Mutations in a nanobody designed against ThiS

The target was the thiamine biosynthesis protein ThiS from Pseudomonadota.

Target sequence: MITLTLNGEELQLEDNTNIVQLLQKLNLENKRLAVEINQQIVSRSDFNHHILQNQDKVEIVQAIGGGCNNQKY

Starting nanobody, numbered sequentially along the chain: QVKLEESGGGLVQAGRSLRLSCAASEHIKKFLTMGWFRQAPGKERESVAVIVRIVALISYADSVKGRFTISRDNAKKTLYLQMNSLKPEDTAVYYCAALSISLLSPTSWGQGTQVTVSS

Here is the predicted structure of the unmutated complex.
């Protein structure tokens, strides 16, 4: 069992929970979100193998506005 | 541990409105996610309207957008679902659900309230 901070609130979850699993539990899996852990942005491509750790400080924010760029970078 | 009690269901003609209430035994600000789900006969339970407090987001199923409104009254520990322009396809058992800050605890569900919409 681990305890982490999510958007300033403590929560408990099972060991070996990745970011995808967290988002699924919160009903957020298909939303445009940015995830920051311990002040580091986590790329969406890393969500499924990034294992949350005890005392992680997680910030999840809705991606509001900004360019939807159709060009591949 | 939290008790959720739905009310306000019933039989109603298409085009009319109903308001569902869900009374909680604890302060509803303690939940990360609170919402309404429904299950029609022979179908899996689906989300209808959910408040995701941690990101200040309200999520609606596409089939109910513009017709249903979720709201809450923290002082009364009550979650509401205003259902306007009801259709026969909205016929289902409606459940209130809450997910606590401790994700070790399972989602809490109410007993359900039947909504039947006749044409």

All structures and effects on binding were computational predictions, and none was measured.

The predicted effect of L32K on binding was unfavorable relative to the starting design. Binder Leu32, in CDR1, had rested against target Leu11 and Leu26, and with lysine there the nanobody could not be placed reliably. A charged group was probably too costly to bury on this hydrophobic patch.

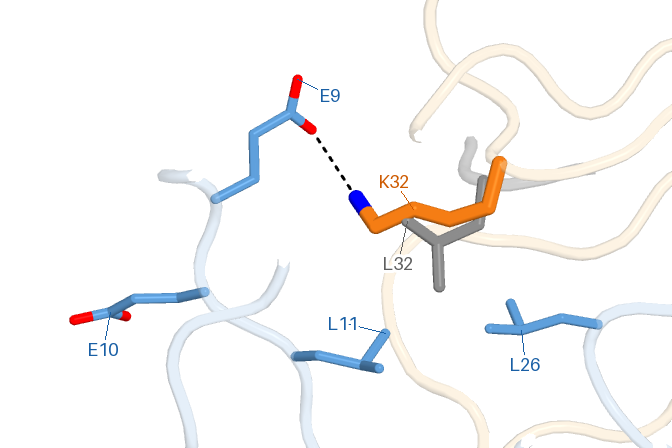
L32K near target Glu9, Glu10, Leu11 and Leu26, with the old side chain in gray, the new one in orange and target residues in blue. Only one of the repeated predictions is pictured each time, with dashes for its possible hydrogen bonds; only those that persist from model to model count as bonds in the text.

V52T was predicted to be binding-neutral and was not kept. In CDR2, threonine lay against target Leu28 just as valine had. The two side chains have nearly the same branched shape, which apparently sufficed for this contact.

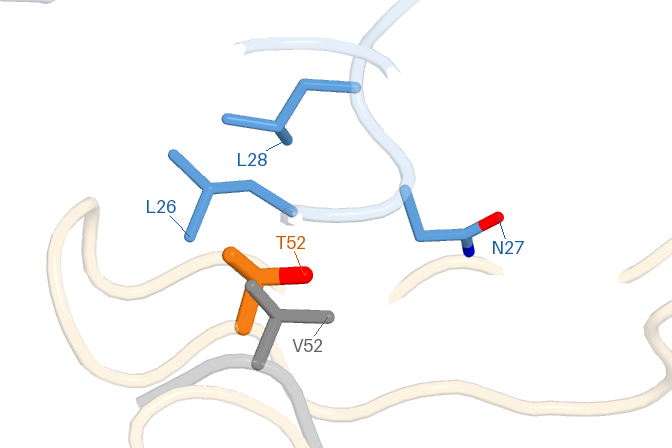
V52T beside target Leu26, Asn27 and Leu28.

Set against the running best, the L32I/T33V variant showed superior predicted binding and replaced it. In CDR1, Ile32 kept the contact with target Leu26 but lost the one with Leu11, while Val33 settled against target Leu26, which threonine had only grazed. Exchanging a hydroxyl for a methyl plausibly suited this nonpolar surface, although neither mutation was tested alone.

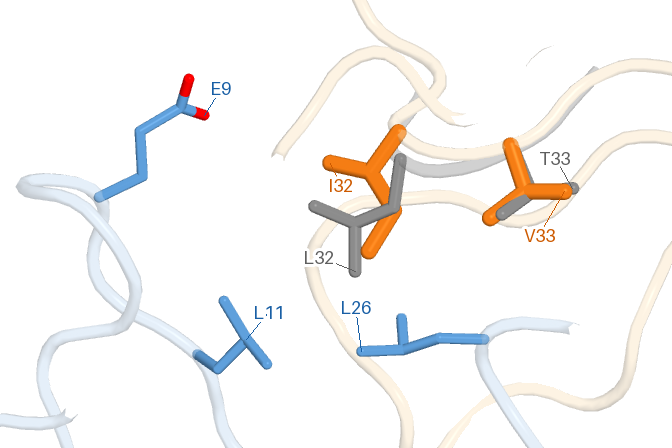
L32I/T33V with target Glu9, Leu11 and Leu26.

Changing the binder by A56S/L103I impaired predicted binding. CDR2 Ala56 had touched target Tyr73, and CDR3 Leu103 had nestled among target Leu11, Leu13 and Lys25 while hydrogen-bonding to the Gln12 backbone. Neither replacement held a stable contact, and binder Leu104 lost target Glu14. Isoleucine branches closer to the backbone than leucine and may have fitted poorly, but the serine could also have contributed.

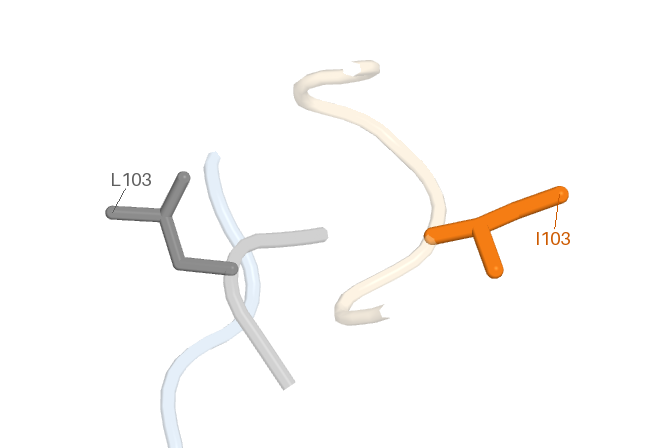
L103I with the old binder overlaid on the new pose, where no target residue is near enough to be drawn.

The computed effect of I32L/S102N on binding was essentially null, and the running best was unchanged. Restoring binder Leu32 recovered the contact with target Leu11, while CDR3 Asn102, like serine, only brushed target Gln12. Either aliphatic isomer therefore appeared acceptable at position 32.

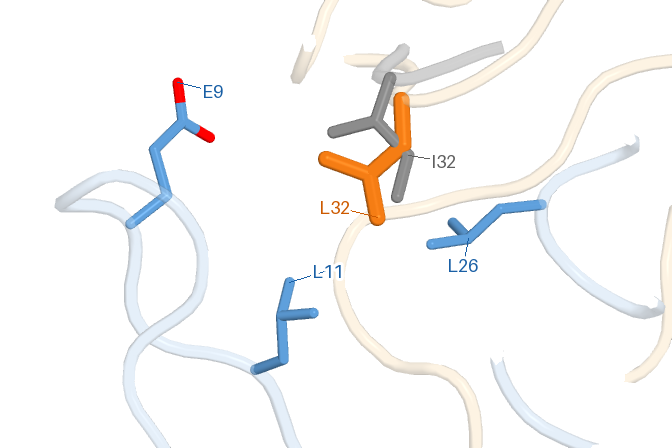
I32L with target Glu9, Leu11 and Leu26.

S59E was a predicted loss for binding. CDR2 Ser59 had scarcely reached target Lys31, whereas glutamate lay against it and formed a salt bridge. The contacts did not explain the loss, which showed that an added charge pair need not improve a design.

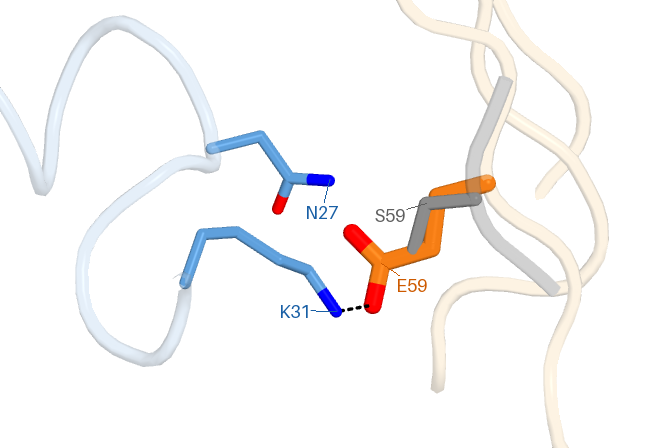
S59E near target Asn27 and Lys31.

Compared with the running best, the A56S/L57S/L104Y variant was inferior in modelled binding. In CDR2, Ser56 lost target Tyr73, and Ser57 exchanged leucine's contact with target Lys31 for a hydrogen bond to target Gln62. In CDR3, Tyr104 still covered target Met1, Gln12, Leu13 and Glu14 but lacked leucine's backbone hydrogen bond to Gln12. Reduced nonpolar contact or the missing backbone bond could have been responsible.

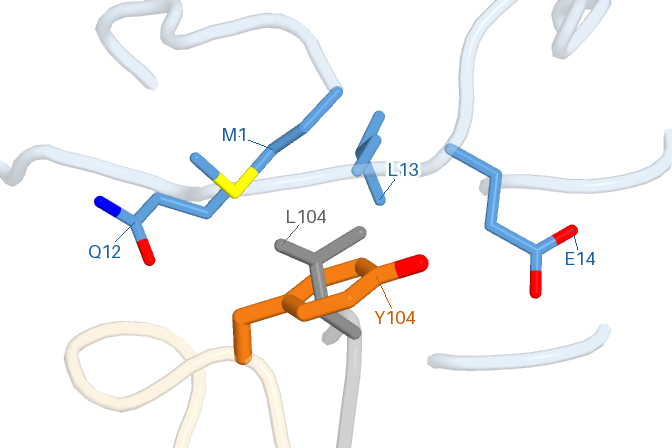
L104Y with target Met1, Gln12, Leu13 and Glu14.

The binder was changed by V50Y/V52T/L57H, and a large impairment of predicted binding followed. CDR2 Val50, Val52 and Leu57 had contacted target Asn27, Leu28 and Lys31, respectively, and the variant had no well-defined binding mode. Because V52T alone was neutral, the rings introduced at positions 50 and 57 were the likelier cause.

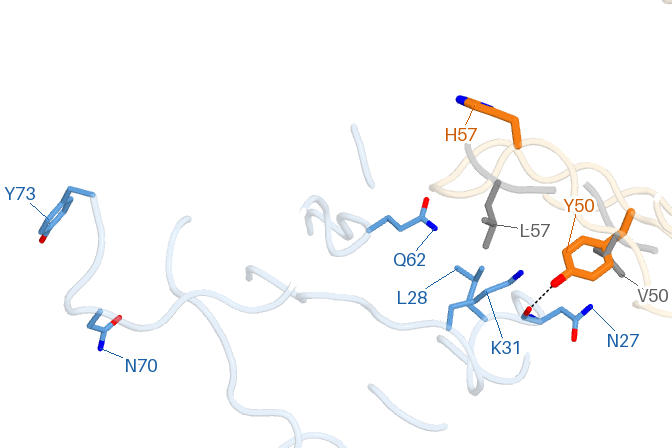
L57H and V50Y with target Asn27, Leu28, Lys31, Gln62, Asn70 and Tyr73.

The modelled effect of V55L/L57F/L104H on binding was unfavorable. Binder Val55 had sat against target Leu28 and Ile60, Leu57 against target Lys31, and Leu104 across target Met1 and Gln12 to Glu14. The new complex was too uncertain for contacts to be assigned. Extra bulk in CDR2 and greater polarity in CDR3 were both possible causes.

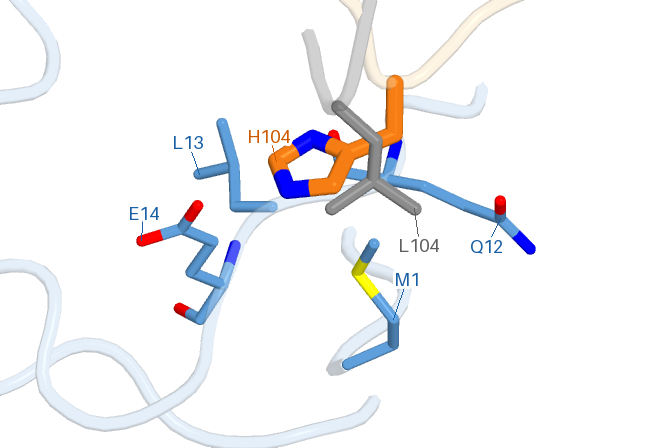
L104H with target Met1, Gln12, Leu13 and Glu14.

L57I/L99G was a large predicted loss for binding. CDR2 Leu57 and CDR3 Leu99 had leaned on target Lys31 and Lys25, respectively, and no dependable arrangement emerged without them. Leucine can cover the hydrocarbon stem of a lysine. Glycine would remove that cover and loosen the loop, although its effect was not separated from that of L57I.

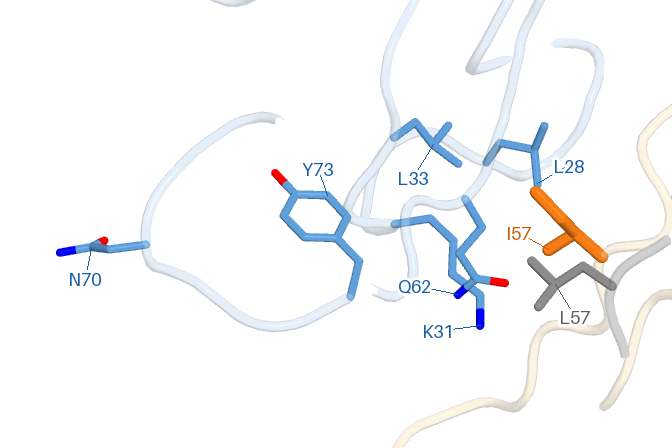
L57I with target Leu28, Lys31, Leu33, Gln62, Asn70 and Tyr73.

The V50L variant was practically indistinguishable from the running best in predicted binding and was not carried forward. Binder Leu50 met target Asn27 as valine had, suggesting room for a slightly larger aliphatic side chain but no benefit from it.

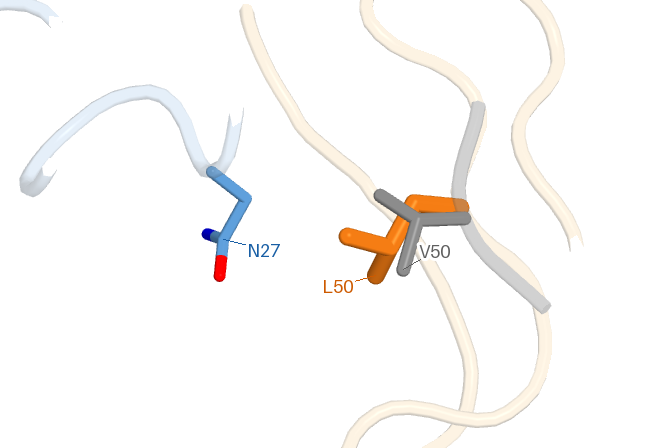
V50L beside target Asn27.

Introducing V50Q/I54Y/A56V severely impaired computed binding. CDR2 Ile54 had lain against target Leu6 and Glu9, with a backbone hydrogen bond to target Asn7, while binder Val50 and Ala56 had touched target Asn27 and Tyr73. The variant could not be positioned with confidence. Each replacement was larger than the original, so crowding of the loop was plausible.

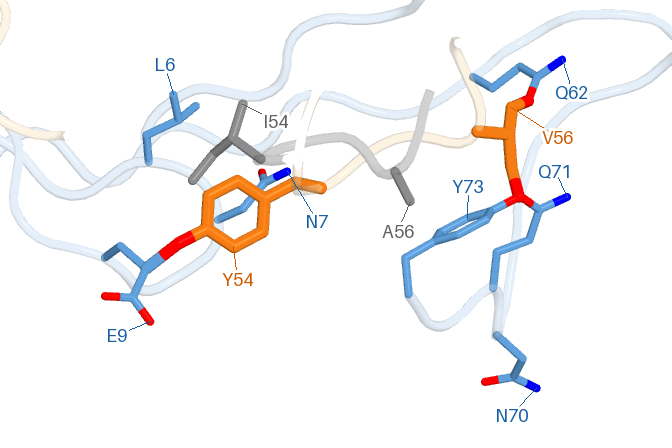
I54Y and A56V with target Leu6, Asn7, Glu9, Gln62, Asn70, Gln71 and Tyr73.

The predicted effect of V50K/I54Q on binding was strongly unfavorable. Polar side chains replaced the CDR2 residues that had contacted target Asn27, Leu6 and Glu9, and no reliable complex resulted. Loss of nonpolar contact with target Leu6 may have mattered, as may the new charge at binder position 50.

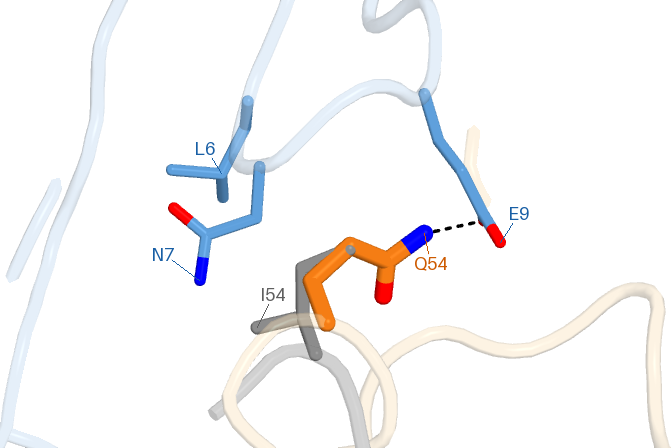
I54Q with target Leu6, Asn7 and Glu9.

R53K/L57Y/S102T was a large loss for modelled binding. CDR2 Arg53 had formed a salt bridge with target Glu9, binder Leu57 had contacted target Lys31, and binder Ser102 had only skimmed target Gln12. The variant's placement was uncertain. Lysine retains the charge but lacks arginine's broad hydrogen-bonding group, a possible cause alongside the bulk of Tyr57.

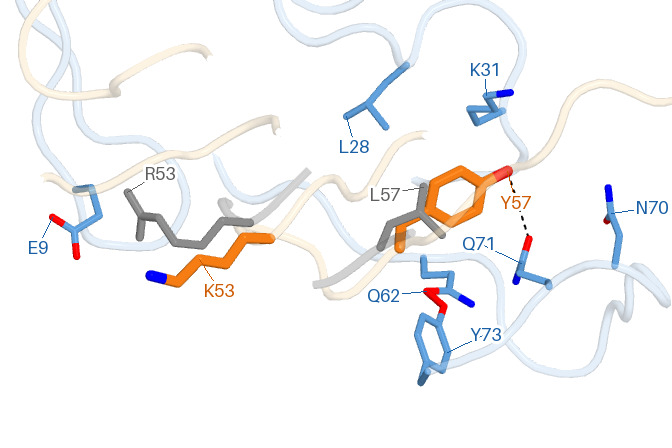
L57Y and R53K with target Glu9, Leu28, Lys31, Gln62, Asn70, Gln71 and Tyr73.

Against the running best, the I54K variant had inferior predicted binding. Binder Lys54 kept the backbone hydrogen bond to target Asn7 and touched target Glu9 without forming a salt bridge, but it lost target Leu6. Binder Val55 and Leu57 also parted from target Leu28 and Lys31, although binder Ile101 gained a backbone hydrogen bond with target Gln12. This suggested that the hydrophobic Ile54 helped seat the neighboring CDR2 residues.

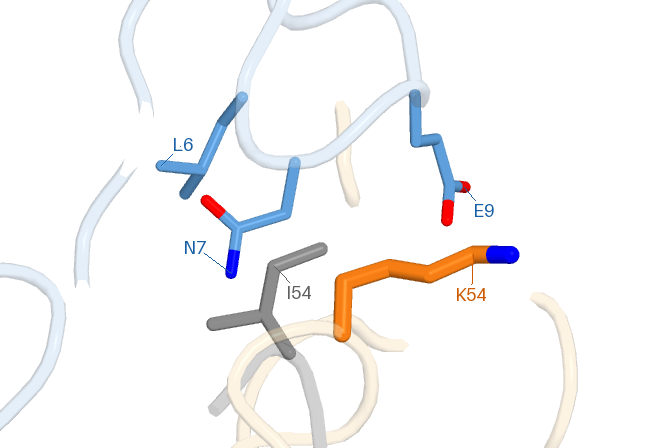
I54K with target Leu6, Asn7 and Glu9.

Changing the binder by F31I/S59D/I101K enhanced predicted binding, and this variant became the running best. CDR3 Ile101 had contacted target Glu10 and Leu11. Lysine kept the Leu11 contact and added a salt bridge to target Glu9 and a backbone hydrogen bond with target Gln12, its long stem and charged tip seemingly suiting this mixed surface. Binder Asp59 formed a salt bridge with target Lys31, while CDR1 position 31 made no lasting contact before or after. Binder Ile32 and Leu57 lost their contacts with target Leu26 and Lys31. No mutation could be credited individually, particularly as a similar bridge to target Lys31 had accompanied a loss in S59E.

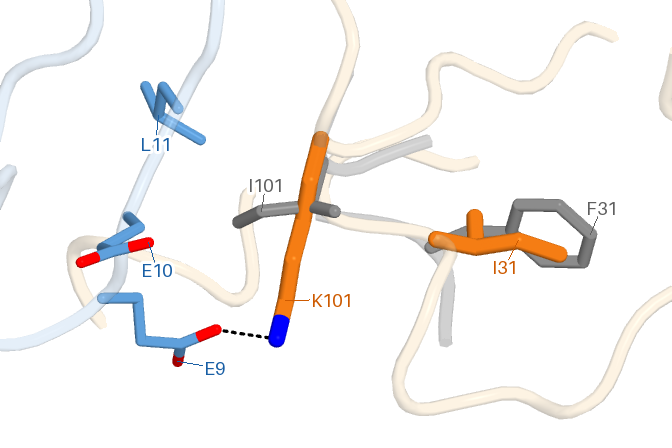
I101K and F31I with target Glu9, Glu10 and Leu11.

The computed effect of R53K/L57G/L104R on binding was strongly unfavorable. Binder Arg53 had paired with target Glu9, Leu57 had by then shifted to target Gln62, and Leu104 had covered target Met1 and Gln12 to Glu14. No trustworthy complex was obtained, perhaps because nonpolar contacts were weakened in both loops while the salt bridge was also altered.

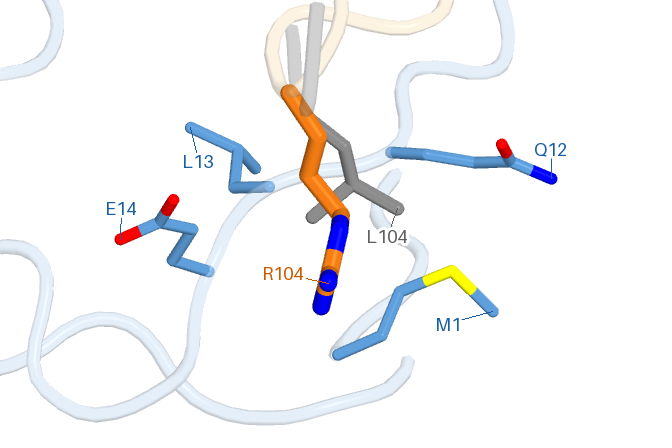
L104R with target Met1, Gln12, Leu13 and Glu14.

R53Q/L103F/L104R was a large predicted loss for binding and left the binding mode unresolved. Glutamine removed the charge that had paired with target Glu9. Phenylalanine may have been too large where binder Leu103 had fitted against target Leu13 and Lys25, and arginine put a charge where Leu104 had covered target Met1 and Leu13. Any of these could have contributed.

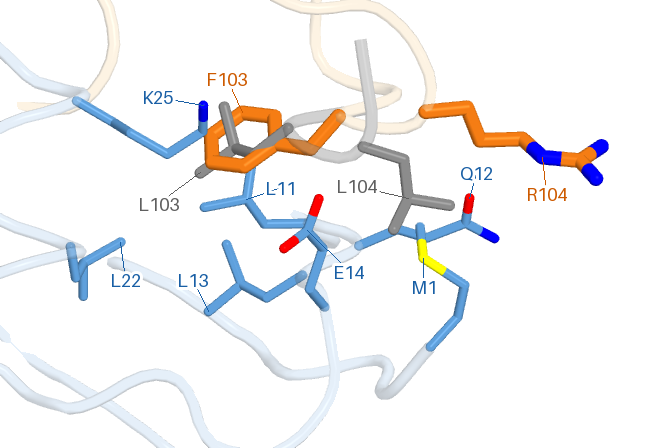
L103F and L104R with target Met1, Leu11, Gln12, Leu13, Glu14, Leu22 and Lys25.

Set against the running best, the S102N variant was superior in predicted binding and was kept. Binder Ser102 had hydrogen-bonded to target Gln12, whereas asparagine rested against it. Neighboring Leu103 gained contact with target Leu11 and lost a backbone hydrogen bond to target Lys25, suggesting a favorable resettling of CDR3. S102N had been neutral when combined with I32L, so its benefit appeared to depend on the surrounding sequence.

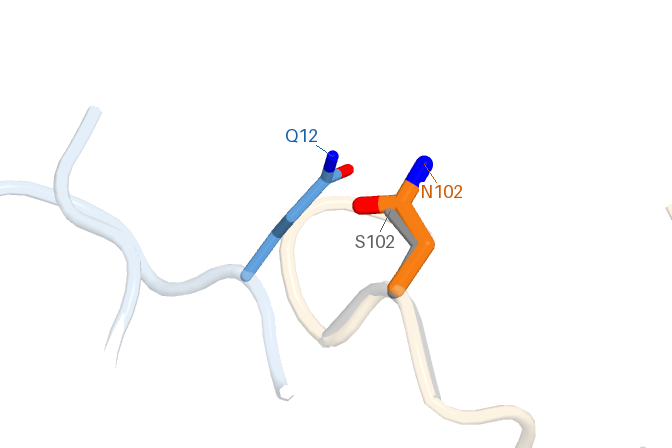
S102N beside target Gln12.

The best design overall carried F31I/L32I/T33V/S59D/I101K/S102N. Its predicted binding was far better than that of the starting design, and its interface was modelled with moderate confidence.

Final sequence: QVKLEESGGGLVQAGRSLRLSCAASEHIKKIIVMGWFRQAPGKERESVAVIVRIVALIDYADSVKGRFTISRDNAKKTLYLQMNSLKPEDTAVYYCAALSKNLLSPTSWGQGTQVTVSS

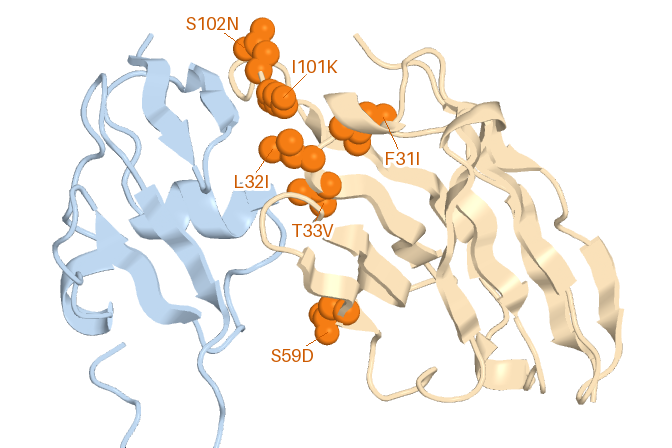
The final complex, with the target in pale blue, the binder in pale orange and side chains that differ from the start as orange spheres.

Overall, the predictions favored a binder that met this target's nonpolar surface with aliphatic side chains. In CDR2, Ile54 covered target Leu6 and Leu11, and Val55 covered target Leu28 and Ile60. In CDR3, Leu99, Leu103 and Leu104 spanned target Lys25, Leu11, Leu13 and Met1, with backbone hydrogen bonds from positions 101 and 103 to target Gln12 and Asn102 alongside. CDR1 Ile32 and Val33 added contacts with target Leu11 and Leu26. The favored charges were binder Arg53 and Lys101 facing target Glu9 and, less certainly, Asp59 facing target Lys31. Conservative changes at binder positions 50 and 52 were tolerated. The predictions argued against lysine at positions 32 and 54 and glutamate at 59. They also disfavored every variant that replaced Arg53, Val55, Ala56, Leu57, Leu99, Leu103 or Leu104, although those binder residues were changed only in combinations.